User: The target is diaminopimelate epimerase from Gammaproteobacteria, possibly just one domain of it. The binder is a 67-residue minibinder.
Target sequence: MSKQLKFSKMHGLGNDFAVIDASQLAFVLDTQVIAALGQRKTGIGFDQLLVVEAASQPDVDFDYRIFNTDGSEVEHCGNGARCFAKFVHDKGLSDKTQLRVKIKKGIIGITYHNDDHIEVDMGKPILTPAEVPFAVNGQQLCSDDRYQLQYQLLLGGQTIPAAVLSLGNPHIVFLVSNVWELEIAELGNAIQQSAYFPQSVNVNFAEIIDEHMLSLRTYERGVGETHACGTGACAAVYAAHDLGVLTSPVTVQTRGGKLRIRIDDGCIFMSGPARQVRRAKCMTAWRLCPPIYWLNLKFINYP
Starting binder, the first working design: MFDEIRELLEEAEEKFDEAREEVREDFKENKSPNNYEAYLVNTAKQIFLVKAKMAAKKARRELDELD

Predicted structure:
Amino acid sequence: MSKQLKFSKMHGLGNDFAVIDASQLAFVLDTQVIAALGQRKTGIGFDQLLVVEAASQPDVDFDYRIFNTDGSEVEHCGNGARCFAKFVHDKGLSDKTQLRVKIKKGIIGITYHNDDHIEVDMGKPILTPAEVPFAVNGQQLCSDDRYQLQYQLLLGGQTIPAAVLSLGNPHIVFLVSNVWELEIAELGNAIQQSAYFPQSVNVNFAEIIDEHMLSLRTYERGVGETHACGTGACAAVYAAHDLGVLTSPVTVQTRGGKLRIRIDDGCIFMSGPARQVRRAKCMTAWRLCPPIYWLNLKFINYP
Amino acid sequence: MFDEIRELLEEAEEKFDEAREEVREDFKENKSPNNYEAYLVNTAKQIFLVKAKMAAKKARRELDELD
């Protein structure tokens, strides 16, 4: 008698997942099974597999784990977090709109408003220079605590104002005009090589469009300019909000698309959609490696 | 009662938008690679003009609520 394991095929902005409810089942996922399920032509096909688990501690509602197709576990994925929330809502696994969830990275908060607006708690930014890390070298502008993340940096013989913070990775933010017409690579590289940032830094150039919108370009640590940086968007909004030039919520226009950022009591929230995919292949695990356990397991699309 | 003041605030908002566009055009005419001074002046002007517009807009909203 085959045991059926239901999955939903979903995506967040084109990053697709197979989502499995394992909260009532004890089973072991094998990396060979994950890889076979992930194959787009012969399996279900996905960027990652998301496995919903019962809460491991009393102050969370669920645990979940995310796996790449090679079987390696992902610490956090914002698209996956949004898909998880839609899955929980659609399957009636909880009637809460606000969930606390244990993942590999830690505990995160997720709020389901609707399929177009699922919000992830990005936490409070880290402002302490040593924790960014950021070597101030006596260059901090003033003792006015209301601008703790704002600095004057000495670069090329000039003093340049910028904000510095971390969201787990280091960020510097410059407010500019005409962001889409700037040459950012030379300044970005100079900042990344400076003694200010012993572990380099993501360099953000932001233009305030109005009180609810900014345009952003990011010269990323180790990569160069990218089309979108989610933590860069959070950093830029936080920095500009600190200066009093933005009102939450804020739309961030990047080369890769739009993000929505909200700040509440110093916590940063980043929003986007999640979608169900109507059609996905079913698969039996016996194709891979037939231990007796896997011979009785069938994966069924459960929209 | 506050119609004249409301009109002045609306005009101020428009003037701040026009000034921001002038700042953008001045930057285009004076841009050069590694001109950090242009970034500083551009940033300071933009911050000032955005804050001024937000204040005018808030004042106009408050007047609307009194009527």
What is this protein, and what does the site look like?

Expert: It is a bacterial enzyme that makes meso-diaminopimelate, a precursor of lysine and of the cell wall. The site combines strands, loops and helix ends. The target's Ile160, Pro161, Val176, Leu182, Leu187 and Val245 offer nonpolar surface, Ser177 and Asn178 are polar, and Glu181, Glu183, Glu207 and Glu211 bring negative charge. The binder meets it with two helices and the loop between them. Every structure here is a computed model, and each effect on binding comes from a calculated interface score, not an experiment.

User: First round: Q46I. Gln46, on the binder's helix 2, hydrogen-bonds the target's Ser177. For binding to the target, is the Q46I variant an upgrade or a downgrade?

Expert: A downgrade, by prediction, so the working design stays as it was. The model no longer places Ile46 reliably, so there are no new contacts to read. One likely factor is that isoleucine's side chain cannot hydrogen-bond Ser177.

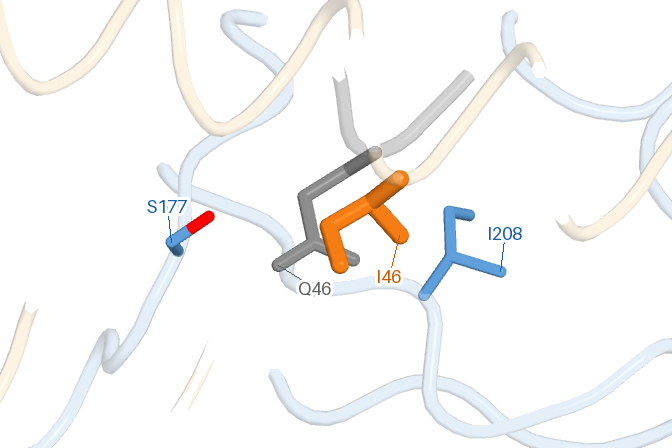
Q46I, with the old side chain in gray, the new one in orange and the target's Ser177 and Ile208 in blue. The close-ups each come from a single predicted structure, whose polar contacts are dashed; the text goes by what most predictions agree on, which may be fewer bonds.

User: Next, K28E/Y36L. Lys28, on helix 1, lies at the edge of the target's Asn178 and Glu181. Tyr36, on helix 2, packs against Leu155, Gln158, Ile160 and Leu187, and its backbone hydrogen-bonds Gln158. Predict the outcome of K28E/Y36L on complex formation with the target.

Expert: Complex formation is predicted to be disfavoured, and neither replacement is kept. The placement of both new residues is uncertain. A glutamate near the target's Glu181 may be repelled, and leucine gives up an aromatic ring, but the round cannot separate the two effects.

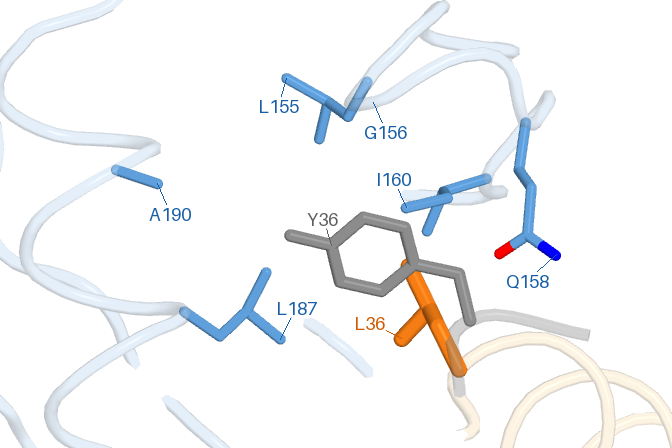
Y36L beside the target's Leu155, Gly156, Gln158, Ile160, Leu187 and Ala190.

User: Now Y39N. Tyr39, on helix 2, packs on the target's Val176. Would the Y39N variant outcompete the working design for the target?

Expert: Yes, plausibly it would, and by a wide predicted margin. It becomes the working design. Asn39 packs on the target's Ser177 and its side chain hydrogen-bonds that residue's backbone. The whole pose shifts: Phe27 now packs on Asn178, Pro33 on Glu181, and Asn34 hydrogen-bonds the backbone of Glu183. In exchange, Tyr36 leaves Leu155 and Gln158, and Thr43 loses its bond to the backbone of Leu175. A small polar side chain probably suits this polar spot better than a bulky ring.

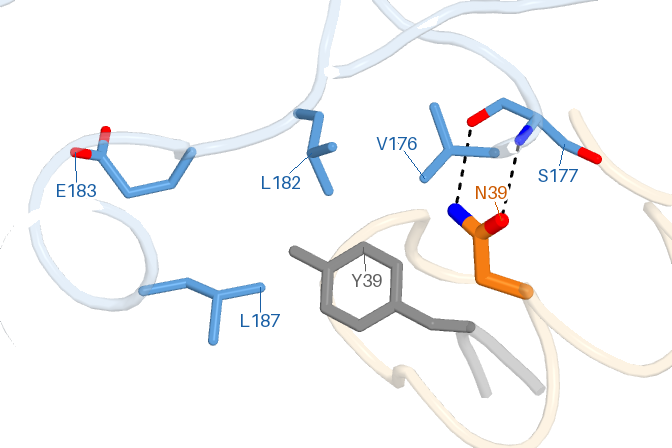
Y39N beside the target's Val176, Ser177, Leu182, Glu183 and Leu187.

User: From there, L40D. Leu40, on helix 2, packs on the target's Pro161. For binding to the target, is the L40D variant an upgrade or a downgrade?

Expert: A downgrade, and a large one by prediction; Leu40 stays. Asp40 still touches Pro161, but elsewhere Pro33 loses Glu181 and Asn34 loses its bond to the backbone of Glu183. The likely problem is a charged side chain set against a nonpolar surface.

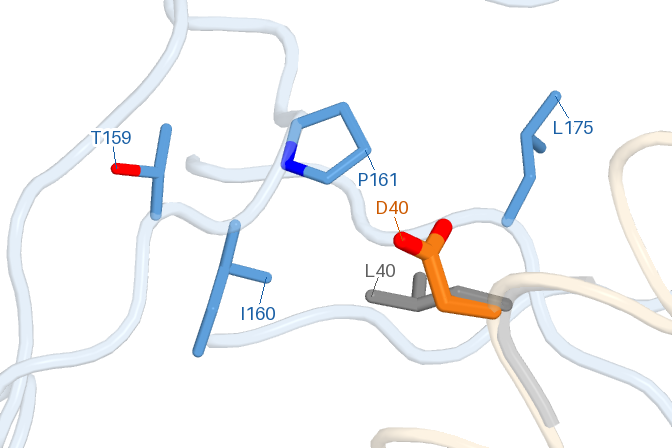
L40D beside the target's Thr159, Ile160, Pro161 and Leu175.

User: Then Y36W. In the shifted pose, Tyr36 packs only on the target's Leu187. Predict the outcome of Y36W on complex formation with the target.

Expert: Complex formation is predicted to be favoured, and Y36W joins the working design. Trp36 packs on Val176, Leu182, Leu187 and Phe205. Its larger aromatic surface probably covers more of this nonpolar patch.

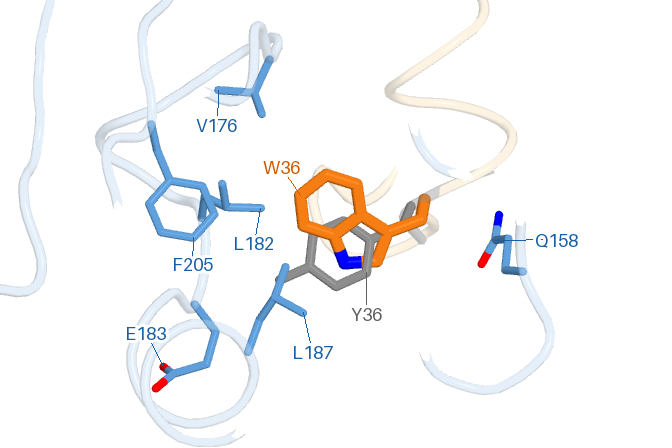
Y36W beside the target's Gln158, Val176, Leu182, Glu183, Leu187 and Phe205.

User: What about V50I? Val50, on helix 2, packs on the target's Glu211 and Val245. Would the V50I variant outcompete the working design?

Expert: Plausibly not; the two look evenly matched in the predictions, and Val50 is retained. Ile50 keeps both contacts and adds Ile208. The extra reach seems to bring little, and the contacts do not show why.

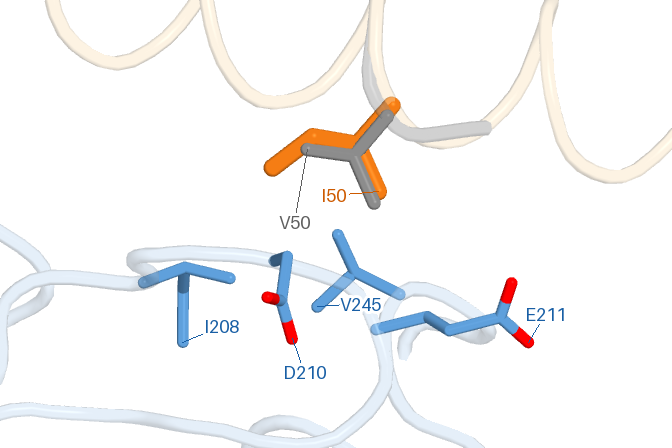
V50I beside the target's Ile208, Asp210, Glu211 and Val245.

User: And trimming a neighbour, I47V? Ile47, on helix 2, packs on the target's Val245. Is that variant an upgrade or a downgrade for binding?

Expert: A downgrade, by prediction, so Ile47 stays. Val47 still packs on Val245, but Arg24 loses its salt bridge with the target's Glu207, and Lys51 no longer packs on Gly244. The smaller side chain may fill the contact less well.

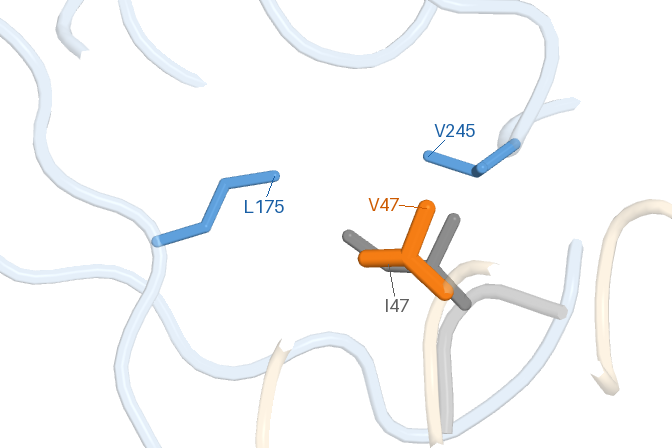
I47V beside the target's Leu175 and Val245.

User: Next, R20N/K51R. Arg20, on helix 1, hydrogen-bonds the backbone of the target's Ile209. Lys51, on helix 2, hydrogen-bonds the backbone of Leu243 and packs on Gly244 and Val245. Predict the outcome on complex formation.

Expert: The pair is predicted to leave complex formation unaffected, and the working design does not change. Asn20 only grazes Ile209, while Arg51 keeps the bond to Leu243 and the packing on Val245. Arg24 gains packing on Ile209 and Gln46 a bond to Ser177, but Val50 leaves Val245. Arginine probably stands in for lysine at 51 because both are long and positively charged.

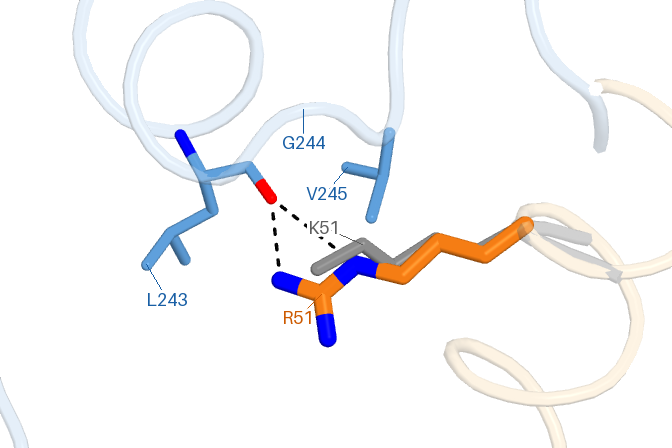
K51R beside the target's Leu243, Gly244 and Val245.

User: Another pair: R20M/N39Q. Arg20 has the same backbone bond to Ile209, and Asn39 packs on the target's Val176 and Ser177 while bonding the backbone of Ser177. Would this variant outcompete the working design?

Expert: Plausibly not; a tie is predicted, and neither replacement is adopted. Met20 makes no lasting contact, whereas Gln39 reproduces all of Asn39's, probably because it carries the same amide group. Gln46 gains a bond to Ser177 and Val50 packs on Ile208, but Arg24 loses its salt bridge with Glu207, Trp36 leaves Phe205 and Asn42 leaves Ser177.

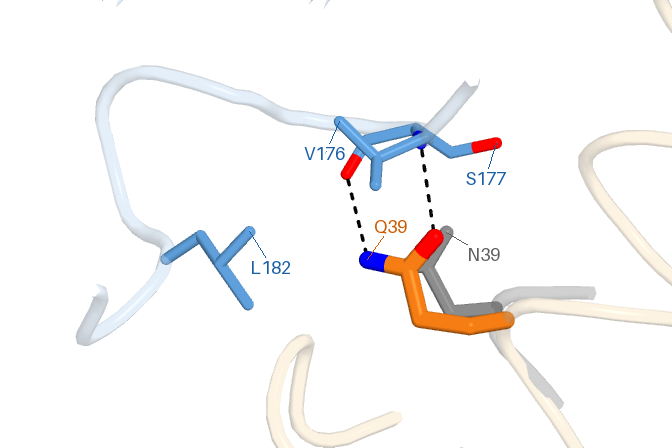
N39Q beside the target's Val176, Ser177 and Leu182.

User: Now F27W/K28G, both on helix 1. Phe27 packs on the target's Ser177 and Asn178, and Lys28 on Asn178. For binding, is the variant an upgrade or a downgrade?

Expert: A downgrade, predicted to be large, so both original residues remain. Trp27 keeps Asn178 but not Ser177, and Gly28 touches nothing steadily. Arg20 now bonds the backbone of Ile208, and Pro33 moves from Glu181 to Glu183. Asn34 loses its bond to Glu183's backbone, and Val50 leaves Glu211. Glycine has no side chain to replace lysine's contact, though the share of blame is unresolved.

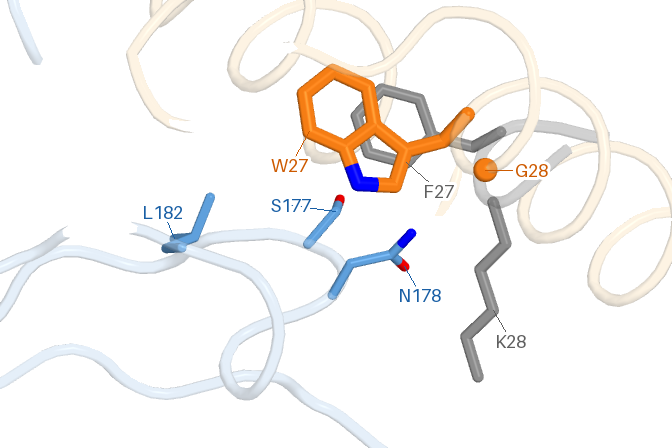
F27W and K28G beside the target's Ser177, Asn178 and Leu182.

User: Then P33M/W36I. Pro33, in the loop, packs on the target's Glu181 and Leu182; Trp36 covers Val176, Leu182, Leu187 and Phe205. Predict the outcome on complex formation.

Expert: Complex formation is predicted to be disfavoured, and the working design stands. Met33 packs on Asn178 and Glu181, while Ile36 turns to Gln158 and Ile160. Lys28 loses Asn178, Asn34 its bond to Glu183's backbone, and Asn39 its packing on Val176. Losing the broad aromatic surface at 36 may matter, but P33M could contribute too.

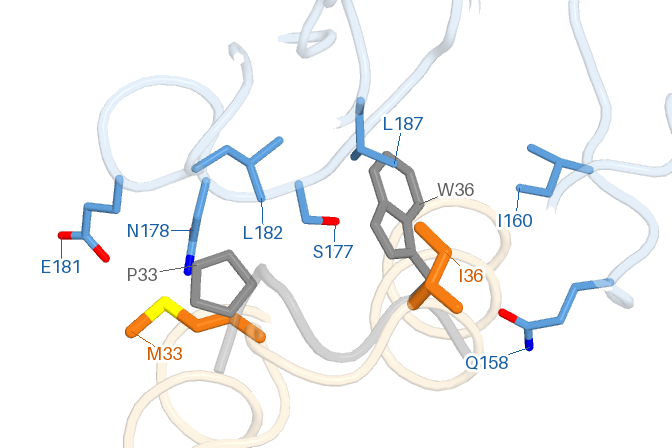
P33M and W36I beside the target's Gln158, Ile160, Ser177, Asn178, Glu181, Leu182 and Leu187.

User: How about M54D? Met54, on helix 2, packs on the target's Glu211 and Val245. Would it outcompete the working design?

Expert: No, plausibly it would lose, and heavily, according to the predictions. Met54 is kept. Asp54 has no reliable placement, so its contacts cannot be read. Its negative charge would probably sit poorly near Glu211, and it gives up methionine's nonpolar surface.

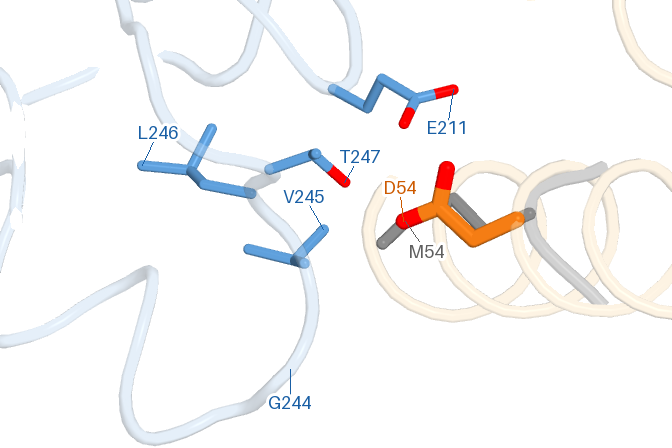
M54D laid onto the earlier design's pose, beside the target's Glu211, Gly244, Val245, Leu246 and Thr247.

User: Now S32D/Q46I. Ser32, in the loop, has no steady contact, and in the current pose neither does Gln46. Upgrade or downgrade for binding?

Expert: An upgrade, by prediction, and the pair enters the working design. Asp32 still touches nothing steadily, but Ile46 packs on the target's Ile208, and Lys53 gains packing and a salt bridge with Glu211. Q46I lost in the original pose, where Gln46 bonded Ser177; here there was no such bond to lose, and a nonpolar side chain can meet Ile208. That is an inference, since S32D came along with it.

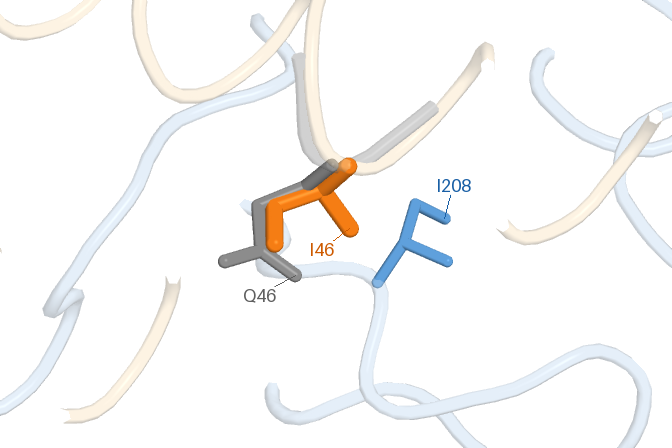
Q46I beside the target's Ile208.

User: Next, L40M, where Leu40 packs on the target's Pro161. Predict the outcome on complex formation.

Expert: It is predicted to leave complex formation unaffected, so Leu40 stays. Met40 packs on both Ile160 and Pro161. Methionine is also nonpolar and of similar size, which probably explains the tie.

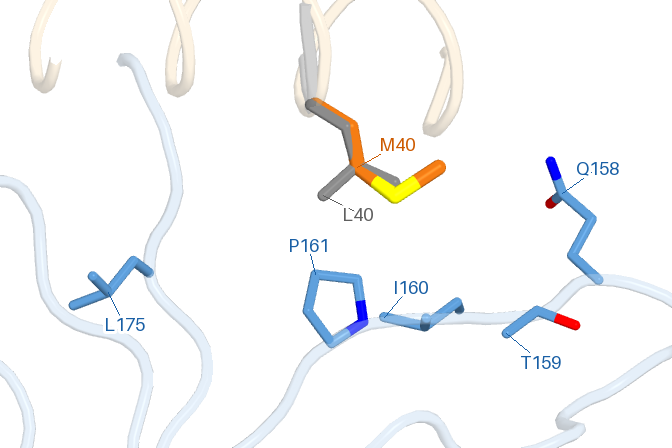
L40M beside the target's Gln158, Thr159, Ile160, Pro161 and Leu175.

User: And R20A/R24H, on helix 1? Arg20 bonds the backbone of the target's Ile209 and packs on Asp210, while Arg24 forms a salt bridge with Glu207. Would this variant outcompete the working design?

Expert: No, plausibly it would lose, by a large predicted margin, and both arginines stay. Neither new residue is placed reliably. Alanine cannot make Arg20's side-chain bond, and histidine is a weaker positive partner for Glu207, but the pair leaves their shares unknown.

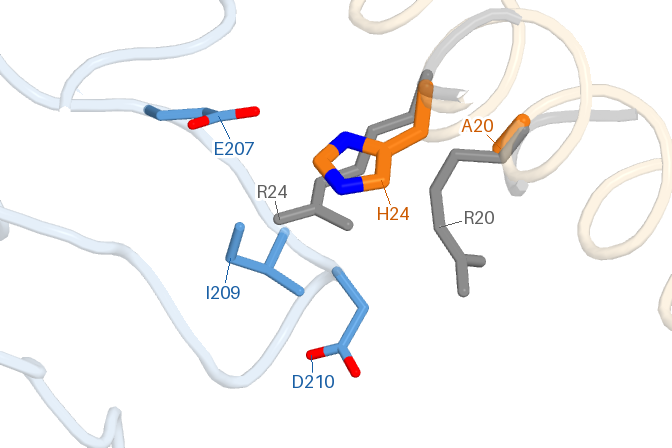
R20A and R24H laid onto the earlier design's pose, beside the target's Glu207, Ile209 and Asp210.

User: Which design comes out best, and what does this target want from a binder?

Expert: The best is the working design carrying Y39N, Y36W and S32D/Q46I, predicted to bind far better than the start.
Final binder sequence: MFDEIRELLEEAEEKFDEAREEVREDFKENKDPNNWEANLVNTAKIIFLVKAKMAAKKARRELDELD

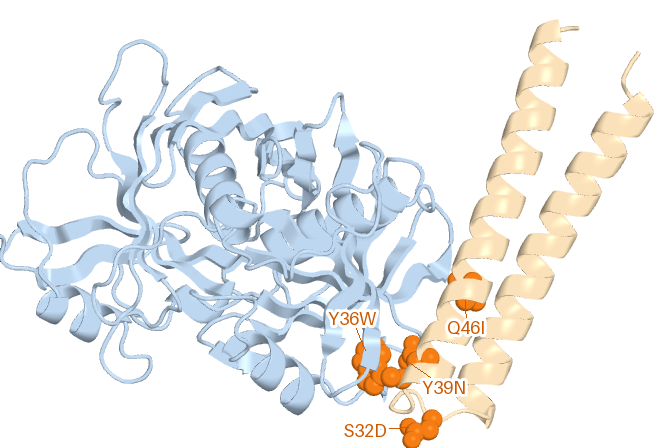
The whole final complex, with the target in pale blue, the binder in pale orange and the side chains that differ from the start as orange spheres.

Helix 2 carries most of the interface. The predictions favor a broad aromatic at 36, with tryptophan ahead of tyrosine, over the target's Val176, Leu182 and Leu187. Position 39 wants a small polar amide to reach Ser177; asparagine is the proven choice within these models, and glutamine held level alongside R20M. Position 40 needs a nonpolar side chain, leucine or methionine, against Pro161. Near Val245, isoleucine is preferred to valine at 47, either serves at 50, and 54 should stay nonpolar. A long, positive residue suits 51. Isoleucine at 46 is favored only in the later pose, and together with S32D.

On helix 1, the evidence comes from pairs and is less certain. Keeping Phe27, Lys28 and Arg24 looks prudent. Arg20 seems more replaceable, since asparagine and methionine there each came out level in company with another edit. Above all, avoid aspartate at 40 or 54: the predictions penalize negative charge on the nonpolar surface by Pro161 and beside Glu211.